# Nanobody swaps against rice LOG4

The target is the probable cytokinin riboside 5'-monophosphate phosphoribohydrolase LOG4 from Oryza sativa subsp. japonica.

Target sequence: MDANHDKVVESGSRGGRGPVRTICVFCGSRRGNRPSFSAAALDLGKQLVERELDLVYGGGSGGLMGLVSKTVHDGGRHVLGVIPSALLPEEVSGETLGEAKVVRDMHERKSEMAKHADAFIALPGGYGTIEELLEIIAWAQLGIHNKPVGLLNVDGYYNNLLSLFDKGVEEGFIDAAARNIFVLADNAGELLTKLTEAAAAAAAAVEGGDGDQVDGEATAAAAGLKRKRS

Starting nanobody, numbered sequentially along the chain: EVKLVESGGGLVQPGGSLRLSCAASGFTFSNHLMAWYRQTPGKQRDLVADILNRDSIEYGDSVKGRFTISRDNTKNTVYLQMNSLKPEDTAVYYCTAIRRFLSADDKETISWGQGTQVTVSS

A model of the two together, with the target as the first chain:
């Protein structure tokens, strides 16, 4: 019963794809008040399946998280949910989809999600979603990772956040280059295309460098990051 | 042609019950997320409930525990049982169908019914 995995032959992505194979999605634990939010979650899930991309997410069974994870899982792709032990009663109300990894706390959750991801997408959500998005943007700014970050601006949900970022640039708190760390679209297909292009550009910049040899945590150009060439 | 026809609205006293129905035609019903949204005058629409299947149901905070959504795929119908109705539930209730398989932007992704009035007043 529990020893019977379907076939392990298709346990992951297989060749012919670019450097992005697993997408981490940050999104609301609720549906929100517009059908367009649910439609976007369903479309993102479908686009991930069609592009043979796997999912890592926060592990919740409700809201937009539940719609994305179910769509990807039902489409035969790998789904990894990362759940802090203290949040199991609140975020999981039944059997989990796909693989679940229980972690000690929120710090480990975010670290584990980022470790498994090749790129990140934020859908509409509340404070938790925005916190996760801002953290991964800040990590990119600091050179902790060079993975592409995408923001799916469904029905203008994120317009006010983007305006705040623009104000931050105007007032000197955000570099103009840092404002462009993430790519933006209003639909999943376009966003995934932009993420793929950003990943390819980052890979090309590293390959075409004139022999940059960096020890330790030295930075390399990444999607939407201030690029550093030697 | 996609059609969503709501019925079952009306006037009811506080504490009363109503059952809304939405008959659907013109699409593959089982491949859609079915939902009820409501609109109070002067406010944006908000989600009342949605149902993909019996294992994927969501309720708005203000109706959880009082309302129950269900669907019958053999009758292409979605239902909303509304119990313990309050004056703040007064709204136009819209049936909504959201297509699960989104492949092109210019296709009907979201379909709306014309709405049915629910009025809760003493």
């Amino acid at each position: 019963m529990d020893a019977n995995h379907d076939k392990v032959v298709e346990s992951g992505s297989r060749g012919g794809r670019g450097p992005v194979r697993t997408i981490c999605v940050f999104c609301g634990s609720r549906r929100g008040n517009r059908p367009s939010f649910s439609a976007a979650a369903l479309d993102l899930g479908k686009q991930l399946v069609e592009r043979e991309l796997d999912l890592v997410y926060g592990g919740g069974s409700g809201g937009l998280m539940g719609l994305v994870s179910k769509t990807v899982h039902d489409g035969g792709r790998h789904v990894l949910g990362v759940i802090p032990s203290a949040l199991l009663p609140e975020e999981v109300s039944g059997e989990t989809l796909g693989e679940a990894k229980v972690v000690r706390d929120m710090h480990e959750r975010k670290s584990e999600m980022a470790k498994h991801a090749d790129a990140f997408i934020a859908l509409p959500g509340g404070y938790g979603t925005i916190e996760e998005l801002l953290e991964i943007i800040a990590w990119a700014q600091l050179g902790i990772h060079n993975k592409p970050v995408g923001l799916l601006n469904v029905d203008g949900y994120y317009n006010n956040l983007l305006s705040l970022f623009d104000k931050g640039v105007e007032e000197g708190f955000i570099d103009a280059a840092a404002r462009n760390i993430f790519v933006l679209a209003d639909n999943a297909g376009e966003l995934l295309t932009k993420l793929t292009e950003a990943a390819a550009a980052a890979a090309a910049a590293v390959e075409g460098g004139d022999g940059d040899q960096v020890d330790g945590e030295a930075t390399a150009a990444a999607a939407g990051l201030k690029r550093k060439r030697s | 042609e996609v059609k969503l026809v709501e019925s079952g609205g009306g006037l009811v006293q506080p504490g009363g019950s109503l059952r809304l129905s939405c008959a659907a035609s013109g699409f593959t019903f089982s491949n859609h997320l079915m939902a009820w949204y409501r609109q109070t005058p002067g406010k944006q629409r908000d989600l009342v409930a949605d149902i993909l299947n019996r294992d994927s149901i969501e309720y708005g905070d203000s109706v959880k525990g009082r309302f129950t959504i269900s669907r019958d795929n053999t009758k292409n119908t979605v239902y909303l049982q509304m119990n313990s109705l309050k004056p703040e539930d007064t709204a136009v209730y819209y049936c909504t169908a959201i297509r699960r398989f989104l492949s092109a932007d210019d296709k009907e992704t979201i379909s709306w019914g014309q709405g049915t009035q629910v009025t809760v007043s003493s």

Every structure and every effect on binding here comes from computation, not experiment.

## Trial 1

Problem: Is the binder swap I98M favourable for binding?

Solution: No, it is predicted to be highly unfavourable. In the binding loop CDR3, I98 nestles against target P35, S38 and A39. Methionine keeps only P35, and the binder's framework loses its contacts with target N33. A compact, branched side chain seems to fit this helix better than a long, flexible one.

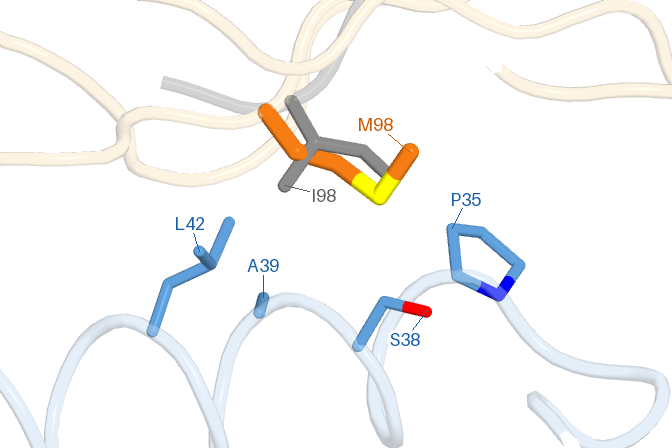
I98M beside target P35, S38 and A39, with the old side chain gray, the new one orange and target residues blue. Here and below, any dashes link polar atoms that lie close in one sampled model; the discussion ignores those that don't recur across predictions.

## Trial 2

Problem: Does R100F+S103D+D105L+T109Y improve on the baseline, the best design so far?

Solution: No, it is a predicted step backward. Among these CDR3 swaps, R100F trades a salt bridge with target D74 for nonpolar contact with target L42. Y109 settles against target A39, while binder positions 103 and 105 stay unengaged. Elsewhere, packing on target K46 and K70 disappears, perhaps outweighing the gains.

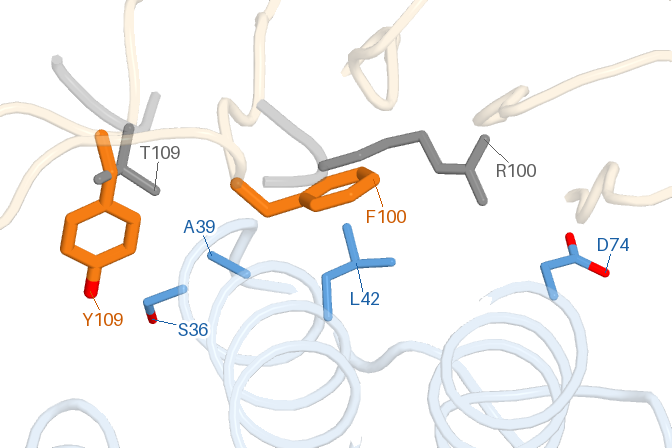
R100F+T109Y near target A39, L42 and D74.

## Trial 3

Problem: Is complex formation favoured or disfavoured by D50Y+F101E+I110H?

Solution: Strongly disfavoured, by prediction. In the baseline, CDR2's D50 forms a salt bridge with target R31, while CDR3's F101 meets target K46 and I110 covers target P35, S36 and A39. Losing that charge pair and nonpolar packing could be costly, but the variant cannot be placed reliably, so its contacts are unknown.

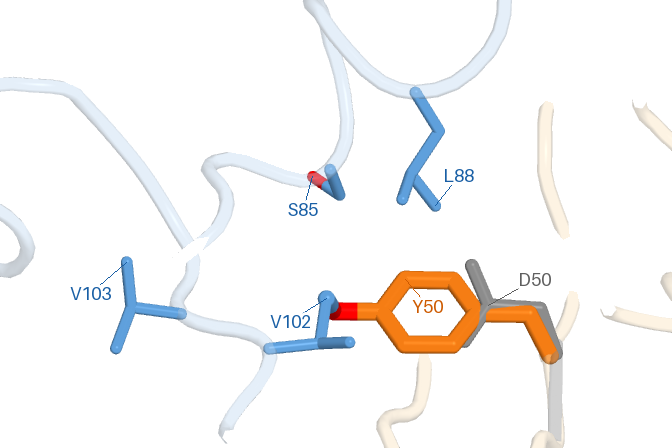
D50Y near target S85, L88 and V102, with the old binder overlaid on the new pose.

## Trial 4

Problem: Which binds more strongly, D50Y+I57Y+D105Y+I110H or the baseline?

Solution: The baseline, by a wide predicted margin. Binder I57 only grazes target R31, and binder D105 has no steady partner. The variant's placement is uncertain even with F101 retained. Suspicion falls on D50Y and I110H, shared with trial 3, though neither is isolated.

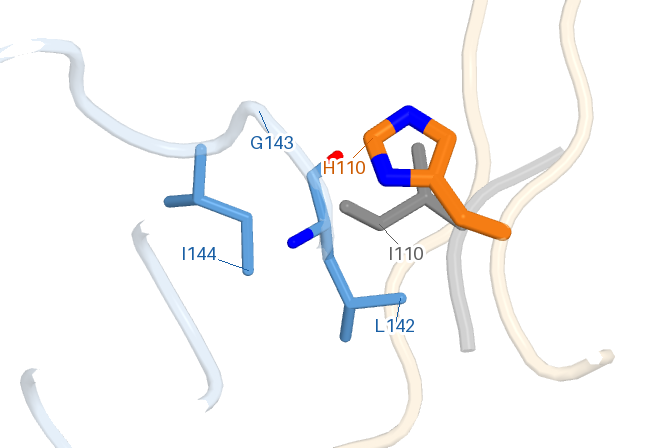
I110H near target L142, G143 and I144, with the old binder overlaid on the new pose.

## Trial 5

Problem: Would dropping E58D+R100I+F101L+L102A mean missing a better binder?

Solution: No, predicted binding declines. CDR2's E58 pairs with target R31 and hydrogen-bonds to the target backbone at R31 and G63. The shorter aspartate loses the G63 bond and shifts its salt bridge to target R30, suggesting that reach matters. In CDR3, R100I exchanges target D74 for L42, L101 still meets target K46, and A102 remains peripheral.

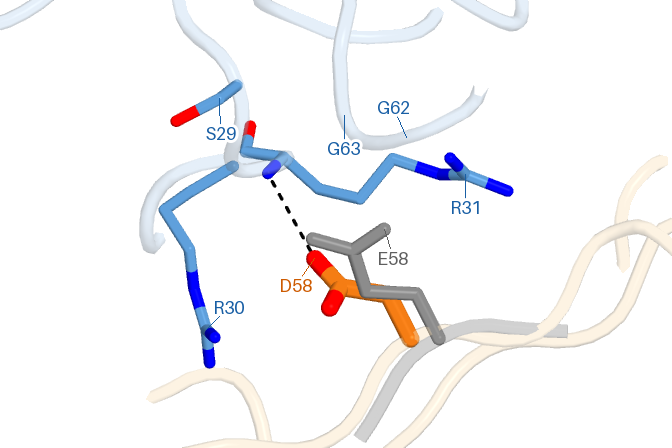
E58D beside target R30, R31 and G63.

## Trial 6

Problem: Does L102W lose affinity for the target?

Solution: No, predicted affinity is about the same, so the baseline stays. CDR3's L102 only brushes target K46, and tryptophan finds no lasting partner. Extra bulk apparently offers little without a surface to rest on.

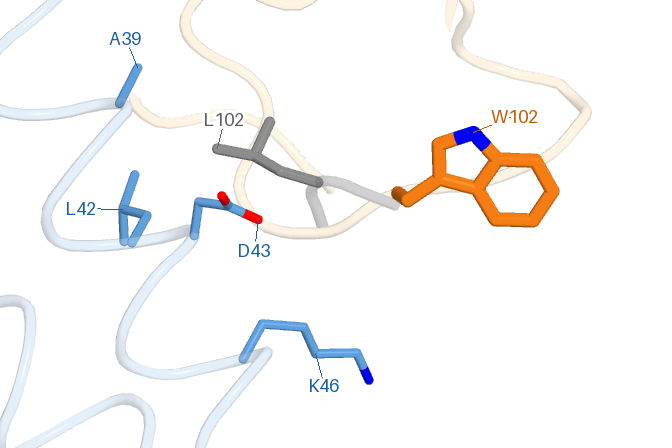
L102W with target L42, D43 and K46.

## Trial 7

Problem: Is F101L a favourable swap for binding?

Solution: No, the prediction is that it is probably unfavourable. Binder F101 lies against target K46, whereas leucine meets target D43. Neighbouring binder R100 loses its bridge to target D74 and approaches the positive K46, while binder D106 nears the negative D43. These like charges may explain the likely decline.

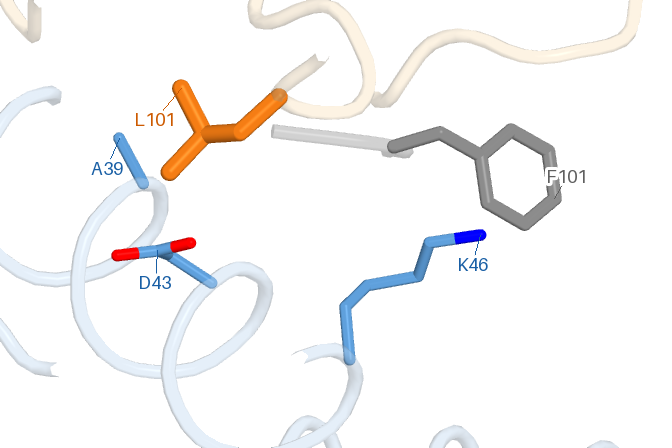
F101L near target D43 and K46.

## Trial 8

Problem: Is D55G+R100I+F101L an improvement on the baseline?

Solution: No, it is modelled as a step backward. CDR2 position 55 has no steady contact either way. R100I again gives up target D74 for L42, and L101 only skims target K46 and T71. The result fits trial 7's warning about F101L, although the swaps' effects cannot be separated.

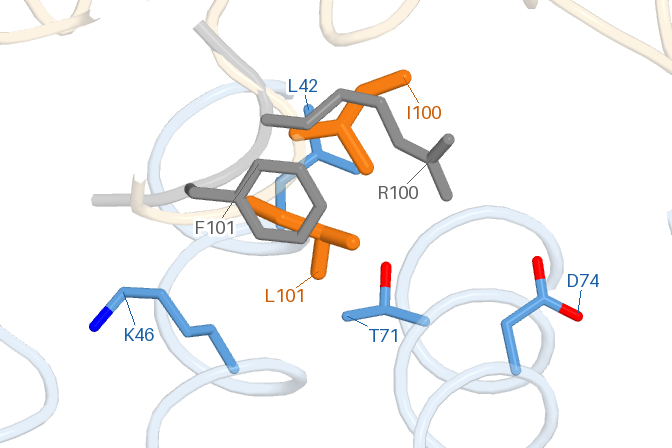
R100I+F101L near target L42, K46, T71 and D74.

## Trial 9

Problem: Does H32Y+R54D+R99S+D106E favour or disfavour complex formation?

Solution: Neither; predicted binding is essentially unchanged, and the starting design remains the baseline. Binder positions 32 (CDR1) and 54 (CDR2) stay unengaged, and 99 still grazes target L42. CDR3's E106 reaches target N187 but approaches the acidic target residues D43 and D186, so packing and repulsion may cancel.

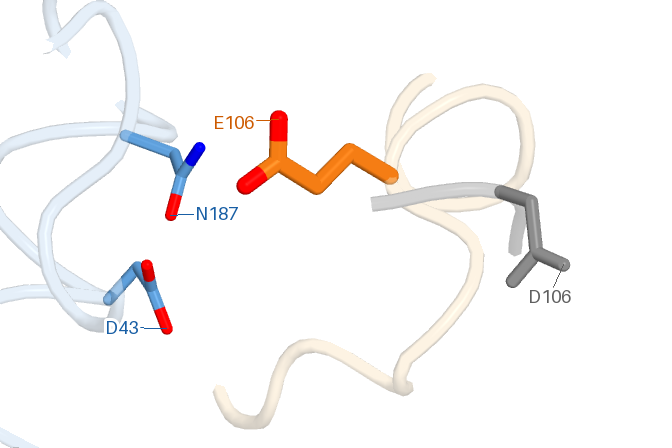
D106E near target D43 and N187, with the old binder overlaid on the new pose.

## Trial 10

Problem: How does D50Q+I98L+F101Y+I110Q rank against the baseline?

Solution: The baseline is predicted to bind far more strongly. Every replaced residue has a role: D50 pairs with target R31, F101 meets target K46, and both isoleucines cover target P35 and A39. Glutamine removes the charge at 50 and makes 110 polar. With no dependable pose, no single swap can be blamed.

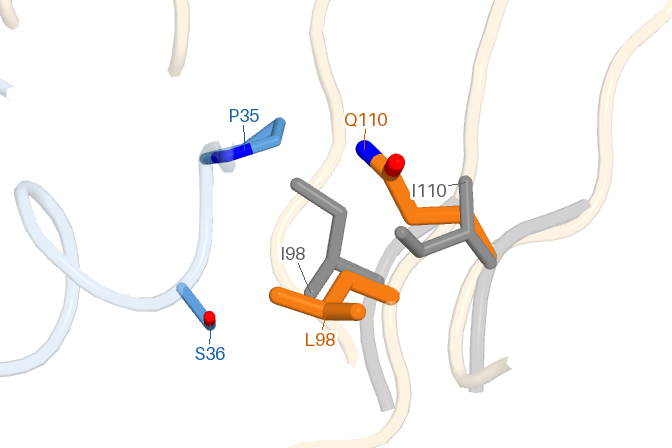
I98L+I110Q near target P35 and S36, with the old binder overlaid on the new pose.

## Trial 11

Problem: Would dropping R54D+R99G+E108A mean missing a better binder?

Solution: Yes, it is predicted to bind slightly better and becomes the baseline. CDR3's E108 has no steady partner, but alanine rests against target A39. Binder D54 stays unengaged, and G99 still only brushes target L42. A small nonpolar group plausibly suits this helix face, though glycine's flexibility could also contribute.

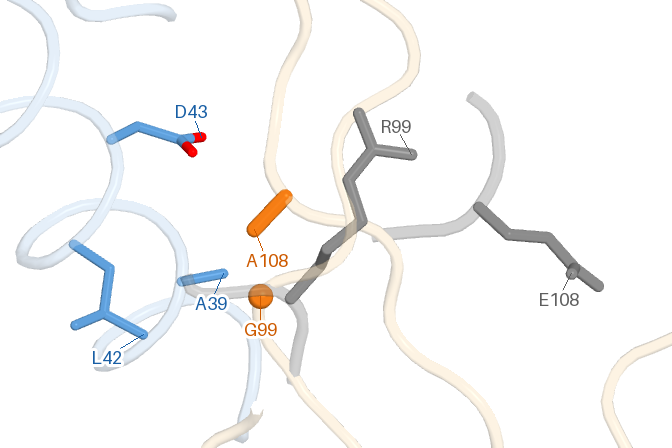
E108A+R99G near target A39, L42 and D43, with the old binder overlaid on the new pose.

## Trial 12

Problem: Does D50Q+L52Y+I57Y lose affinity for the target?

Solution: Yes, predicted affinity falls sharply. These CDR2 swaps neutralise the partner of target R31 and add bulky rings where L52 meets target K70 and I57 skims R31. No reliable pose emerges. Replacing D50 again accompanies a large loss, but crowding is also possible.

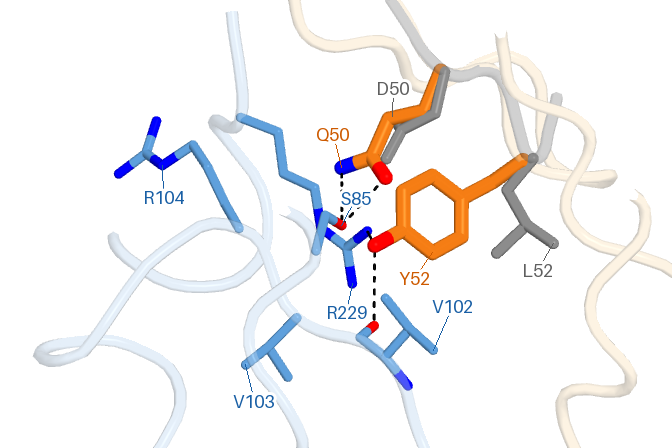
L52Y+D50Q near target S85, V102 and R104, with the old binder overlaid on the new pose.

## Trial 13

Problem: Is S56F favourable for binding?

Solution: Yes, it is predicted to be favourable and joins the baseline. CDR2's S56 makes only glancing contact with target R31 and L67. Phenylalanine lies against target G66, L67 and K70, and binder R100 gains a salt bridge with target D43. The ring likely suits the surface offered by glycine, leucine and lysine's hydrocarbon stem. As a lone swap, it earns the credit.

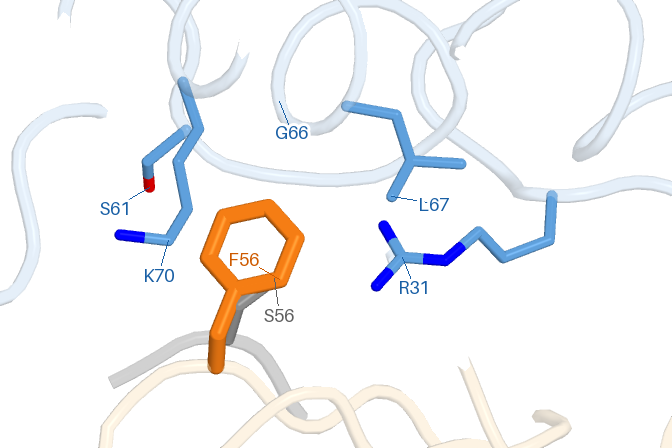
S56F beside target G66, L67 and K70.

## Trial 14

Problem: Does D50W+N53W+I57D+A108Y improve on the baseline?

Solution: No, it is a large predicted step backward. Tryptophan cannot reproduce binder D50's salt bridge with target R31, and tyrosine may crowd the spot where A108 meets target A39 and D43. Binder N53 and I57 have only marginal contacts to lose. The variant's pose is too uncertain to check these explanations.

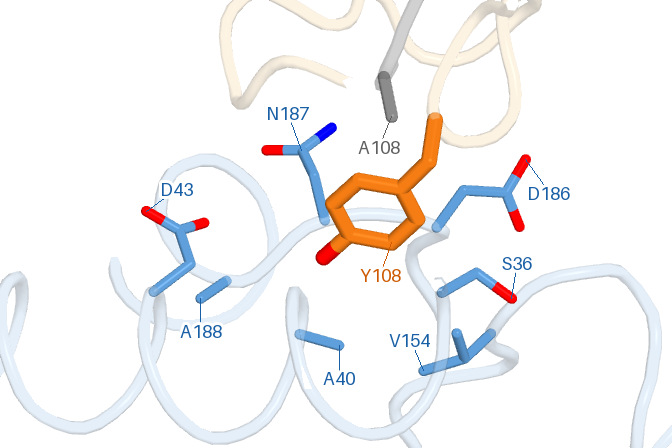
A108Y near target S36, A40 and D43, with the old binder overlaid on the new pose.

## Trial 15

Problem: Is complex formation favoured or disfavoured by D54E+R100Y+D106E+A108P?

Solution: Slightly favoured in the prediction, so all four swaps are kept. R100Y gives up a salt bridge with target D43 but lays a ring against target L42 and K46, removing a positive charge beside that lysine. P108 presses against target A39 and D43, though it loses alanine's backbone hydrogen bond to D43. Binder E54 and E106 make little or no contact. Better packing and less repulsion may together outweigh the lost bonds.

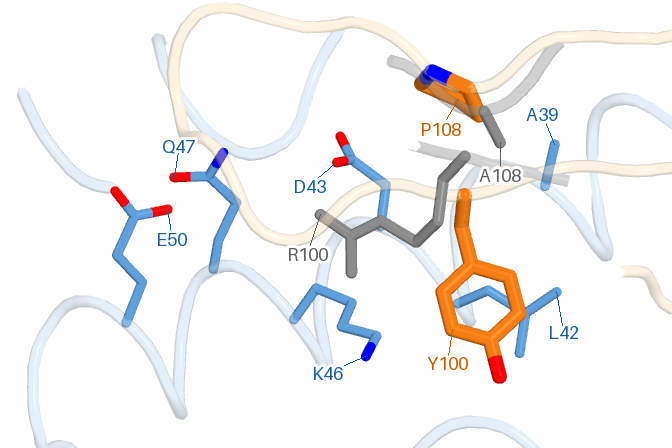
R100Y+A108P beside target A39, L42, D43 and K46.

## The best design and what the target wants

Trial 15 gives the overall best, predicted to bind far better than the start. Its net swaps are R54E+S56F+R99G+R100Y+D106E+E108P.

Final sequence: EVKLVESGGGLVQPGGSLRLSCAASGFTFSNHLMAWYRQTPGKQRDLVADILNEDFIEYGDSVKGRFTISRDNTKNTVYLQMNSLKPEDTAVYYCTAIGYFLSADEKPTISWGQGTQVTVSS

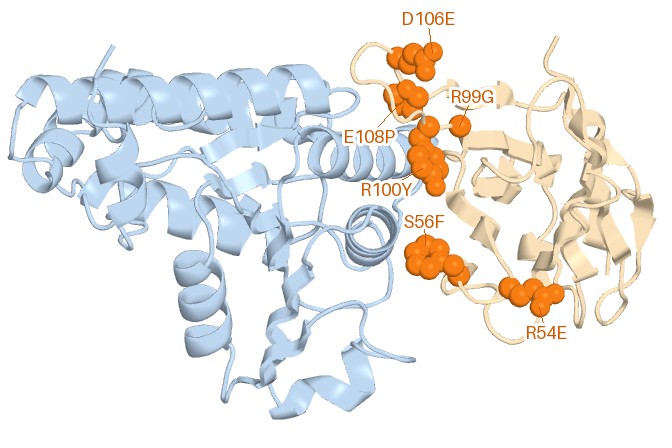
The final complex, with the target pale blue, the binder pale orange and side chains that differ from the start as orange spheres.

The predictions favour acidic partners for the target's arginine loop: binder D50 and E58 for R31, and binder D61 for R30. They also favour nonpolar cover around target P35 and A39, supplied by branched I98 and I110, with binder Y37, T96 and W112 around P35. Binder L33, L47 and L52 extend the packing to target L42, R31 and K70, respectively.

The clearest gain is an aromatic ring at binder position 56, facing target G66, L67 and K70. Alanine or proline at binder 108 and tyrosine at 100 appear helpful, though only within combinations; variants with phenylalanine or isoleucine at 100 fare worse.

The predictions argue against methionine at binder 98, probably against leucine at 101, and show no benefit from tryptophan at 102. Above all, they discourage replacing binder D50 or making I110 polar: neither is tested alone, but every such variant fares far worse and lacks a reliable pose.